# A nanobody against a Spirochaetota PIN domain nuclease

The target was a PIN domain nuclease from Spirochaetota.

Target sequence: MNLILDTHIILWWMDDSDLLPKRYHRAISDINNICFVSAASIWEISIKSSIGKLDIPDNYMEVLFDQNFKELPISWQHTDRVRSLPMYHKDPFDRLLIVQAIVENLTLLSVDKIISEYNVDILAV

Starting nanobody, numbered sequentially along the chain: QVQLQESGGGLVQAGGSLRLSCAASGNITSNDAMGWYRQAPGKEREFVAGIFQEYTVYADSVKGRFTISRDNAKNTVYLQMNSLKPEDTAVYYCAAQLSGTFRRYWGQGTQVTVSS

Here is the predicted structure of the unmutated complex.
Amino acid sequence: MNLILDTHIILWWMDDSDLLPKRYHRAISDINNICFVSAASIWEISIKSSIGKLDIPDNYMEVLFDQNFKELPISWQHTDRVRSLPMYHKDPFDRLLIVQAIVENLTLLSVDKIISEYNVDILAV
Amino acid sequence: QVQLQESGGGLVQAGGSLRLSCAASGNITSNDAMGWYRQAPGKEREFVAGIFQEYTVYADSVKGRFTISRDNAKNTVYLQMNSLKPEDTAVYYCAAQLSGTFRRYWGQGTQVTVSS
């Protein structure tokens, strides 16, 4: 499977959090899966860190690289397509992740119930 | 800085119920993860239940018997414990993890004792 992780799943994975669903831990650990991390998630992390809302290790990007997570850049196709996404979810970072999952045919890992209202492939918890 | 205060522990007979509360001070929202851990004498602290937004997760040993919930207006997390067993006897700790931090905040704990 080709997976995209929402921002909270990335953080729970890095923290080895008990909150990470067991099925998600197995999917991310499976060497046959490709895990993407969106530039949108890195941007959200950077904003929250800069305003004191998130305390993240300075080397977290290196850790993601060493664990073979793949960068997913933001394209004009992604950002333009957001304008036609139904307004169920209002968070601009999550809306962009949903569009990227649809456009790039990725399976989204998220525990956010609002995302299930979209026609997006979500790995069941 | 976050401070957590548990309450609602006590002695209860097997099959009974208790409701634990965890009052948090500081700016905690549904975007911050909170949960319950427990430690029985001579054992390591173990995960019981967690909550993040509307997402909840439970240890297998408590699934179907315990319910975690949150009142964001009161900044309080609850653990409803039903069908209690002697094996549930432990000190129960509230925990919080602010979104994206690797640091957990712990309460002082509240004793739950289940007699047969």

All structures and changes in binding described here came from computation, not experiment.

## CDR2 and the tip of CDR3

The first candidate, Glu54→Trp in the binder's CDR2, ranked lower than the starting design. Both side chains packed against target Lys113, but tryptophan gave up the negative charge that probably suited this lysine.

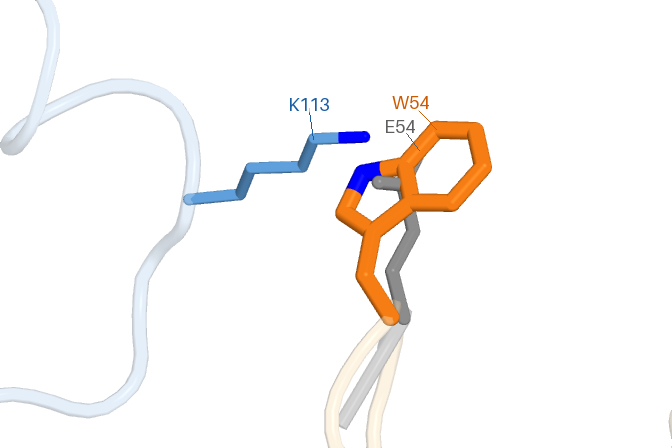
Glu54→Trp beside Lys113, with the old side chain gray, the new one orange and target residues blue. The close-ups each come from a single predicted structure, whose polar contacts are dashed; the discussion ignores those that don't recur across predictions.

Phe52→Met/Ser99→Asn also ranked lower. Binder Phe52 had packed against target His8, Trp12 and Val111, and methionine lost Val111. In CDR3, Asn99 only grazed the target, as serine had. Losing the ring was a plausible cause, though neither substitution was tried alone.

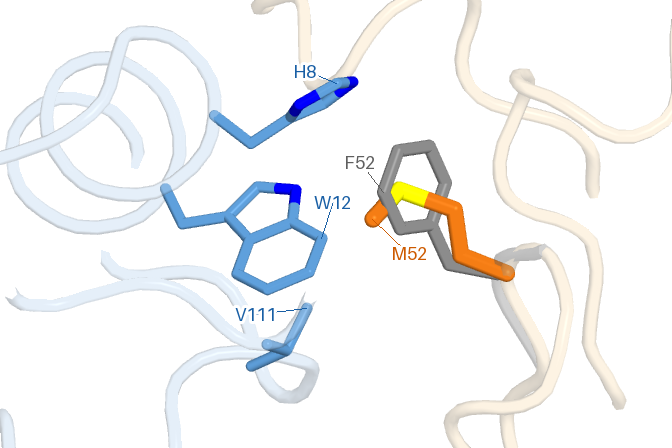
Phe52→Met with target His8, Trp12 and Val111.

With Thr101→Gly in CDR3, the candidate ranked far higher and became the working design. Threonine had rested on target Asp55, whereas glycine barely reached it. However, neighboring binder Phe102 gained a backbone-to-backbone hydrogen bond with Asp55. Glycine permits backbone angles that threonine resists, which may have let the loop settle against the target.

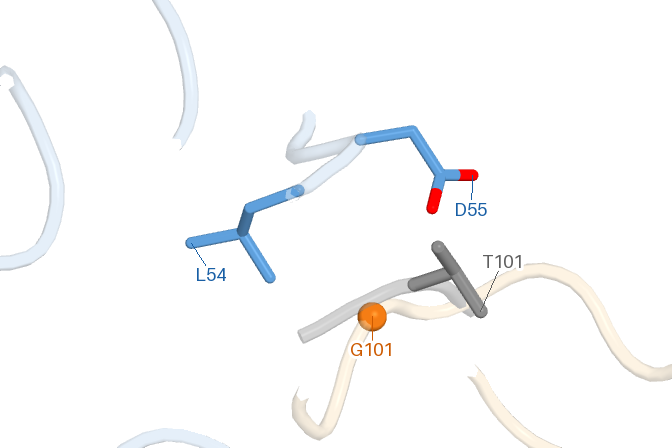
Thr101→Gly with target Leu54 and Asp55.

## Position 52 and the start of CDR3

Phe52→Glu ranked far lower than the new working design. No reliable pose emerged, so its contacts could not be read. Replacing a ring with a carboxylate presumably suited the largely nonpolar patch of target His8, Trp12 and Val111 poorly.

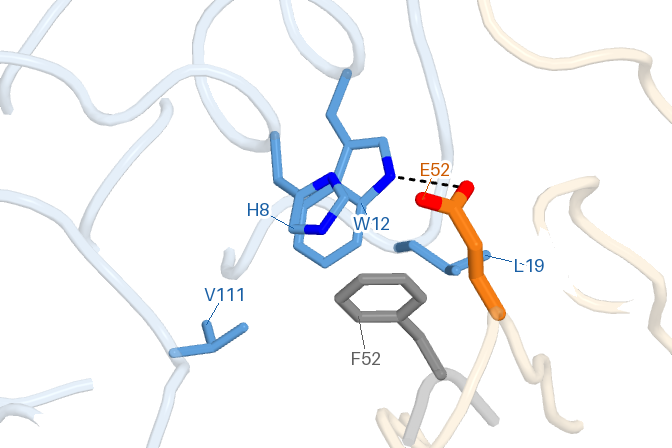
Phe52→Glu with target His8, Trp12, Leu19 and Val111.

Phe52→Thr likewise ranked far lower, again without a dependable pose. Threonine is uncharged, so charge alone could not explain both results. Together with methionine, they suggested a need for a broad hydrophobic face.

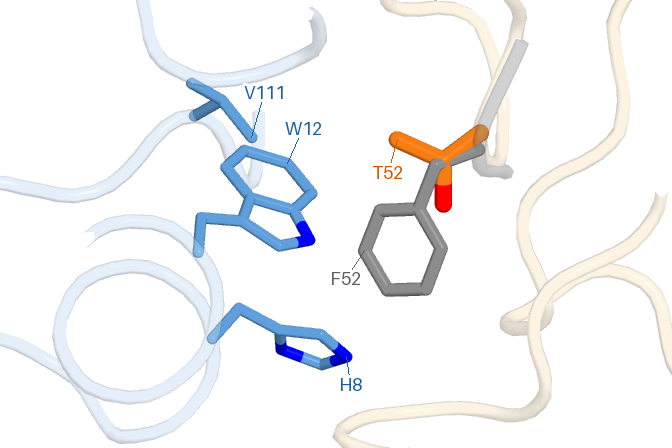
Phe52→Thr with target His8, Trp12 and Val111.

The next candidate, Gln97→Arg in CDR3, ranked lower. Glutamine had hydrogen-bonded to target Asp15. Arginine formed a salt bridge there and a hydrogen bond to target Ser17, while binder framework residue Tyr37 stopped packing on target Asp18. These contacts did not clearly explain the drop, but showed that a new salt bridge need not improve predicted binding.

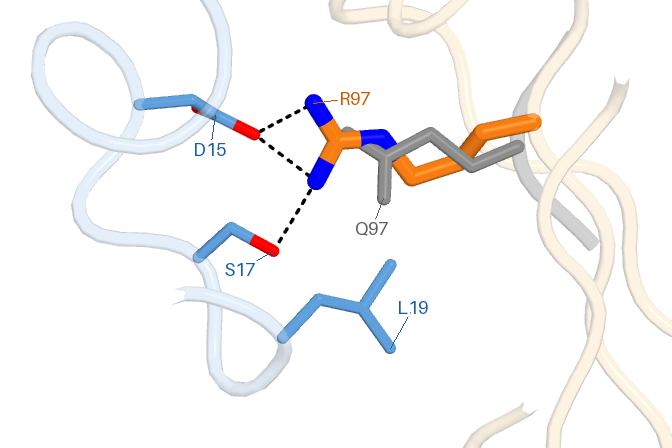
Gln97→Arg with target Asp15, Ser17 and Leu19.

Phe52→Ile/Ser99→Arg ranked far lower and could not be placed with confidence. It removed the Phe52 ring and replaced a serine that by then hydrogen-bonded to the backbone of target Lys53. Arginine may have been repelled by nearby target lysines, although losing the ring could have sufficed.

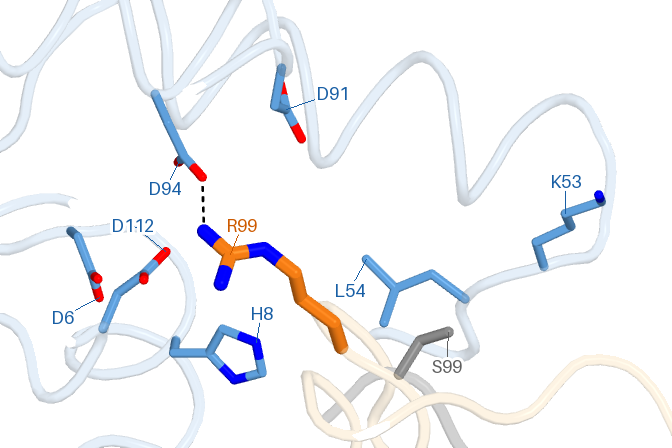
Ser99→Arg with surrounding target residues, including His8, Lys53 and Leu54.

## The middle of CDR3 and the aromatic contacts

Leu98→Ile/Gly100→Ala ranked higher, and both substitutions entered the working design. Position 98 stayed marginal to the interface. Binder Gly100 had only skimmed the target, whereas alanine's methyl group packed against target His8 and Leu11. That packing may have outweighed the loss of binder Gln97's hydrogen bond to target Asp15, but isoleucine could also have helped by shaping the loop.

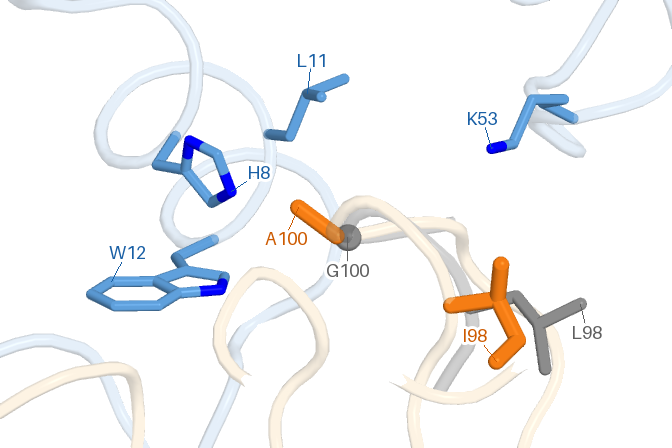
Leu98→Ile/Gly100→Ala with target His8, Leu11, Trp12 and Lys53.

Phe102→Tyr/Arg104→Leu ranked far lower, with no trustworthy pose. Binder Phe102 had packed against target Met14, Asp15, Ile56 and Pro57. Binder Arg104, initially paired with target Asp18, had by then formed a salt bridge with Asp15. Either adding a hydroxyl to the ring or removing the charge could have been responsible.

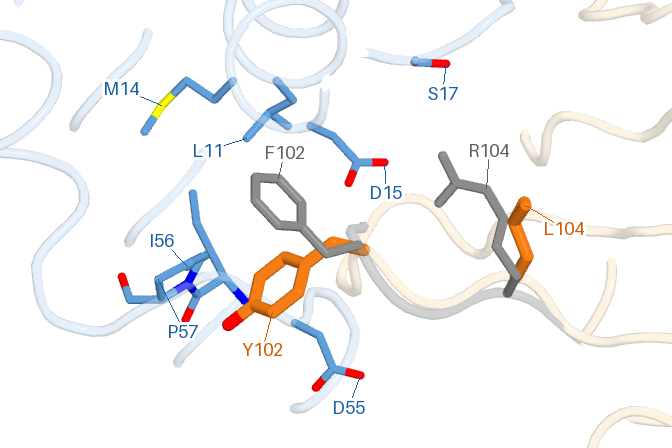
Phe102→Tyr/Arg104→Leu laid onto the earlier design's pose, with target residues including Met14, Asp15, Ile56 and Pro57.

Ala100→Tyr, too, ranked far lower. Tyrosine kept alanine's packing on target His8 and Leu11, extended it to Lys48 and Leu54, and hydrogen-bonded to Glu44 and Lys48. Yet binder Phe102 lost its backbone hydrogen bond to target Asp55. The bulky ring probably won its contacts by displacing the loop.

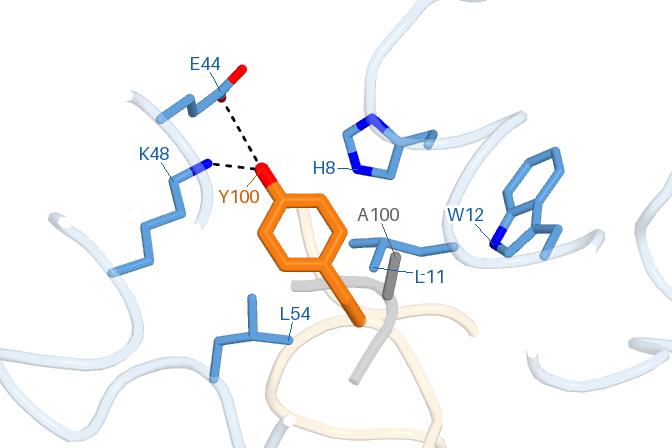
Ala100→Tyr with target His8, Leu11, Glu44, Lys48 and Leu54.

For Tyr55→Lys/Phe102→Ala, the ranking was far lower and the pose uncertain. Binder Tyr55, in CDR2, had packed against target Trp12, Pro21 and Val111 and hydrogen-bonded to the backbone of Leu19. Removing this ring together with that of Phe102 likely stripped hydrophobic packing from both loops, though their shares could not be separated.

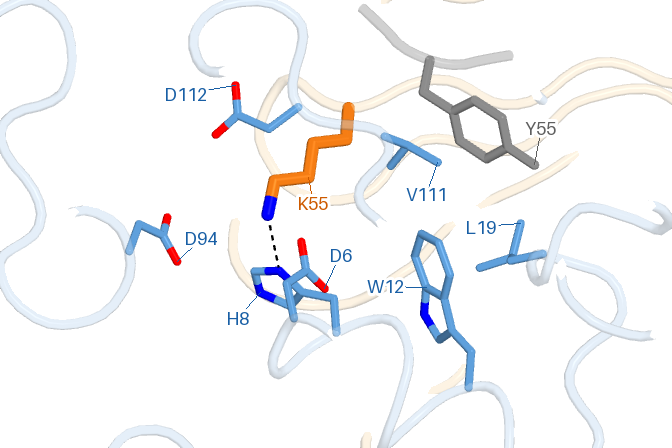
Tyr55→Lys with target residues including Trp12, Leu19 and Val111.

Ala100→Val/Phe102→Tyr ranked far lower as well. Valine lost alanine's packing on target His8 and barely reached Leu11. Tyr102 kept phenylalanine's packing partners, but its backbone hydrogen bond to target Asp55 disappeared. Either larger side chain might have shifted the loop.

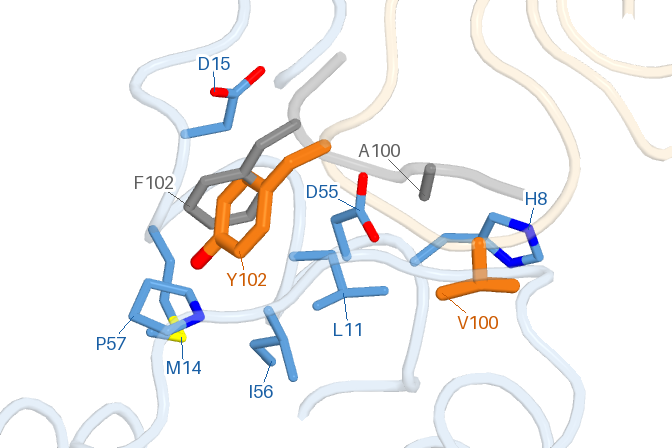
Ala100→Val/Phe102→Tyr with target residues including His8, Leu11, Met14 and Asp55.

## CDR3 positions 97 to 102 and CDR2 position 55

Ser99→Asp/Ala100→Gly ranked higher and replaced the working design. Where serine had made only glancing contact, aspartate formed salt bridges with target Lys48 and Lys53. Glycine surrendered alanine's packing, while binder Asn31 in CDR1 and Arg103 in CDR3 gained backbone hydrogen bonds to target His8 and Asp55, respectively. Charge pairing offered the most direct explanation, but glycine's flexibility may have enabled it, so the credit belonged to the pair.

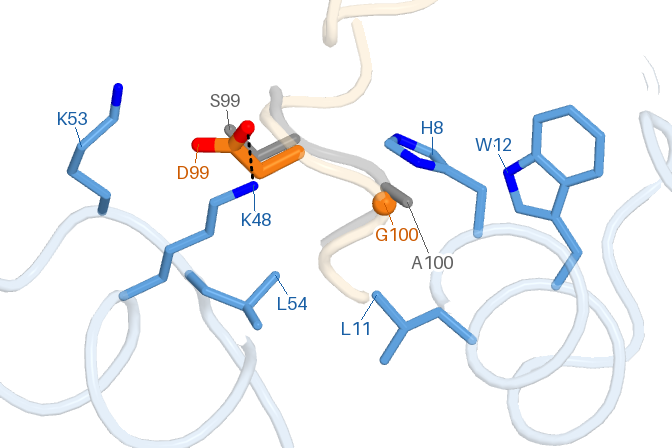
Ser99→Asp/Ala100→Gly with target His8, Leu11, Lys48 and Lys53.

Gly100→Asp ranked lower. Unlike glycine, aspartate packed on target His8 and Leu11, hydrogen-bonded to His8 and formed a salt bridge with Lys48. Elsewhere, binder Asn31 and Gln97 lost hydrogen bonds to target His8 and Trp12, and binder Glu54 lost its salt bridge to target Lys113. As with tyrosine here, local gains seemed to cost the wider fit.

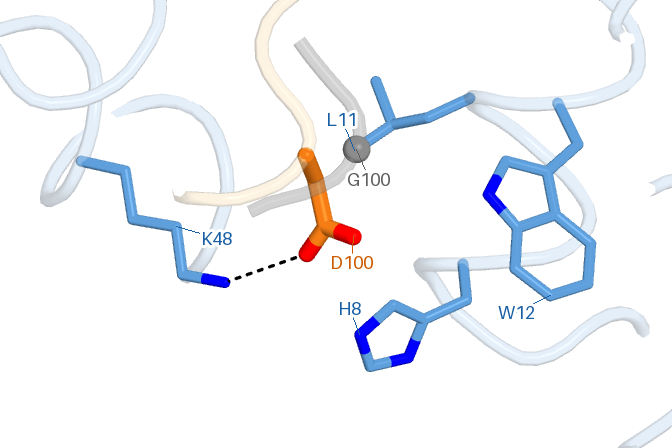
Gly100→Asp with target His8, Leu11, Trp12 and Lys48.

On its own, Phe102→Arg ranked far lower. Arginine formed a salt bridge with target Asp15 but gave up the packing on Met14 and Ile56 and the backbone hydrogen bond to Asp55. Binder Asn31, Glu54 and Gln97 lost the same bonds as in the previous candidate. A charge pair was apparently a poor trade for hydrophobic packing.

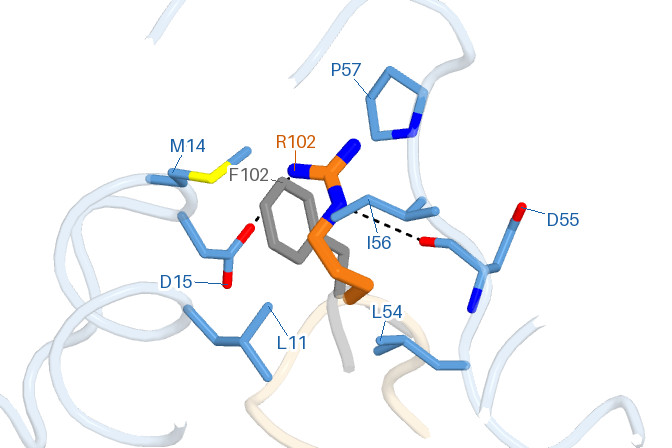
Phe102→Arg with target residues including Met14, Asp15, Asp55 and Ile56.

Gln97→Leu/Gly100→Ser ranked lower. Leucine exchanged glutamine's hydrogen bond to target Trp12 for packing on Leu19, and serine packed on target Leu11. Binder Asp99 shifted its packing from target Lys48 to Leu54, and binder Asn31 again lost its bond to target His8. With contacts both gained and lost, no single cause stood out.

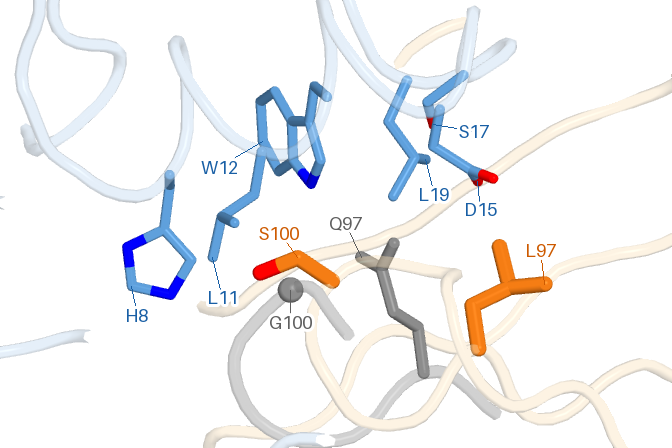
Gln97→Leu/Gly100→Ser with target residues including Leu11, Trp12 and Leu19.

Tyr55→Thr/Gly100→Asp ranked far lower and yielded no credible pose. Gly100→Asp alone had caused a smaller drop, so replacing binder Tyr55 probably added to the damage. Threonine would be too short to match its packing and its hydrogen bond to target Leu19.

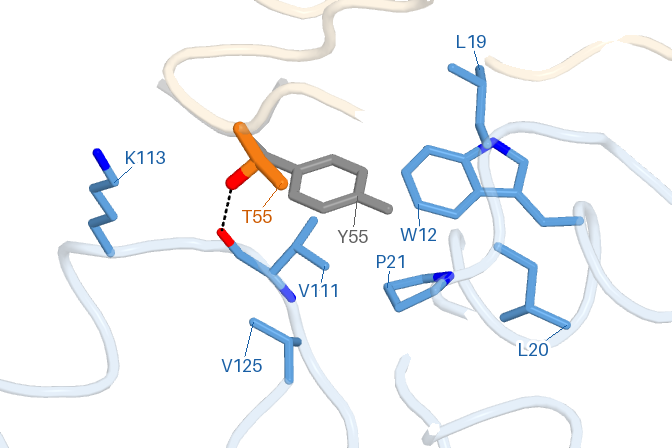
Tyr55→Thr with target residues including Trp12, Leu19, Pro21 and Val111.

## What the target wants from a binder

The best design carried Leu98→Ile/Ser99→Asp/Thr101→Gly, with position 100 back at glycine. It ranked far higher than the start, and its interface was predicted with confidence.

Final sequence: QVQLQESGGGLVQAGGSLRLSCAASGNITSNDAMGWYRQAPGKEREFVAGIFQEYTVYADSVKGRFTISRDNAKNTVYLQMNSLKPEDTAVYYCAAQIDGGFRRYWGQGTQVTVSS

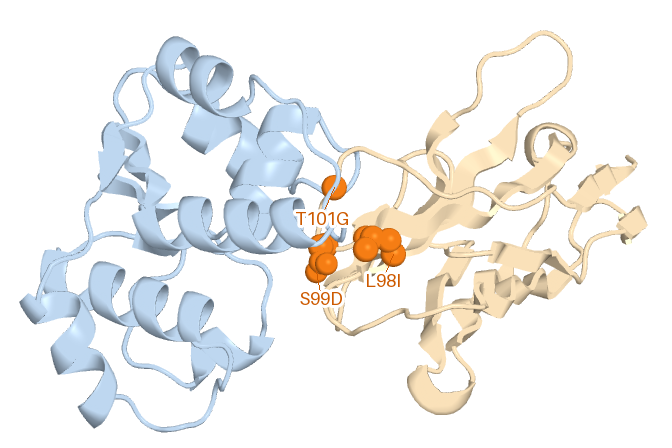
The final complex, with the target pale blue, the binder pale orange and side chains that differ from the start as orange spheres.

The predictions favored aromatic side chains at the heart of the interface: binder Phe52 and Tyr55 around target Trp12 and Val111, and binder Phe102 against target Met14, Ile56 and Pro57. Every candidate that replaced one of them ranked lower, although Tyr55 was never changed alone.

In CDR3, they favored glycine at 101 and glycine or alanine at 100, apparently leaving room for the binder's backbone to bond with target Asp55. Acidic side chains suited binder positions 99, facing target Lys48 and Lys53, and 54, facing target Lys113. Binder Gln97 and Arg104 supplied polar contacts to target Trp12 and Asp15. Framework contacts from Tyr37 and Phe47 to target Asp18, and from Asp60 to target Lys22, persisted but were never varied.

The predictions argued against bulk at binder position 100, charge in place of the aromatic rings, and new local contacts made at the expense of the loop's backbone hydrogen bonds.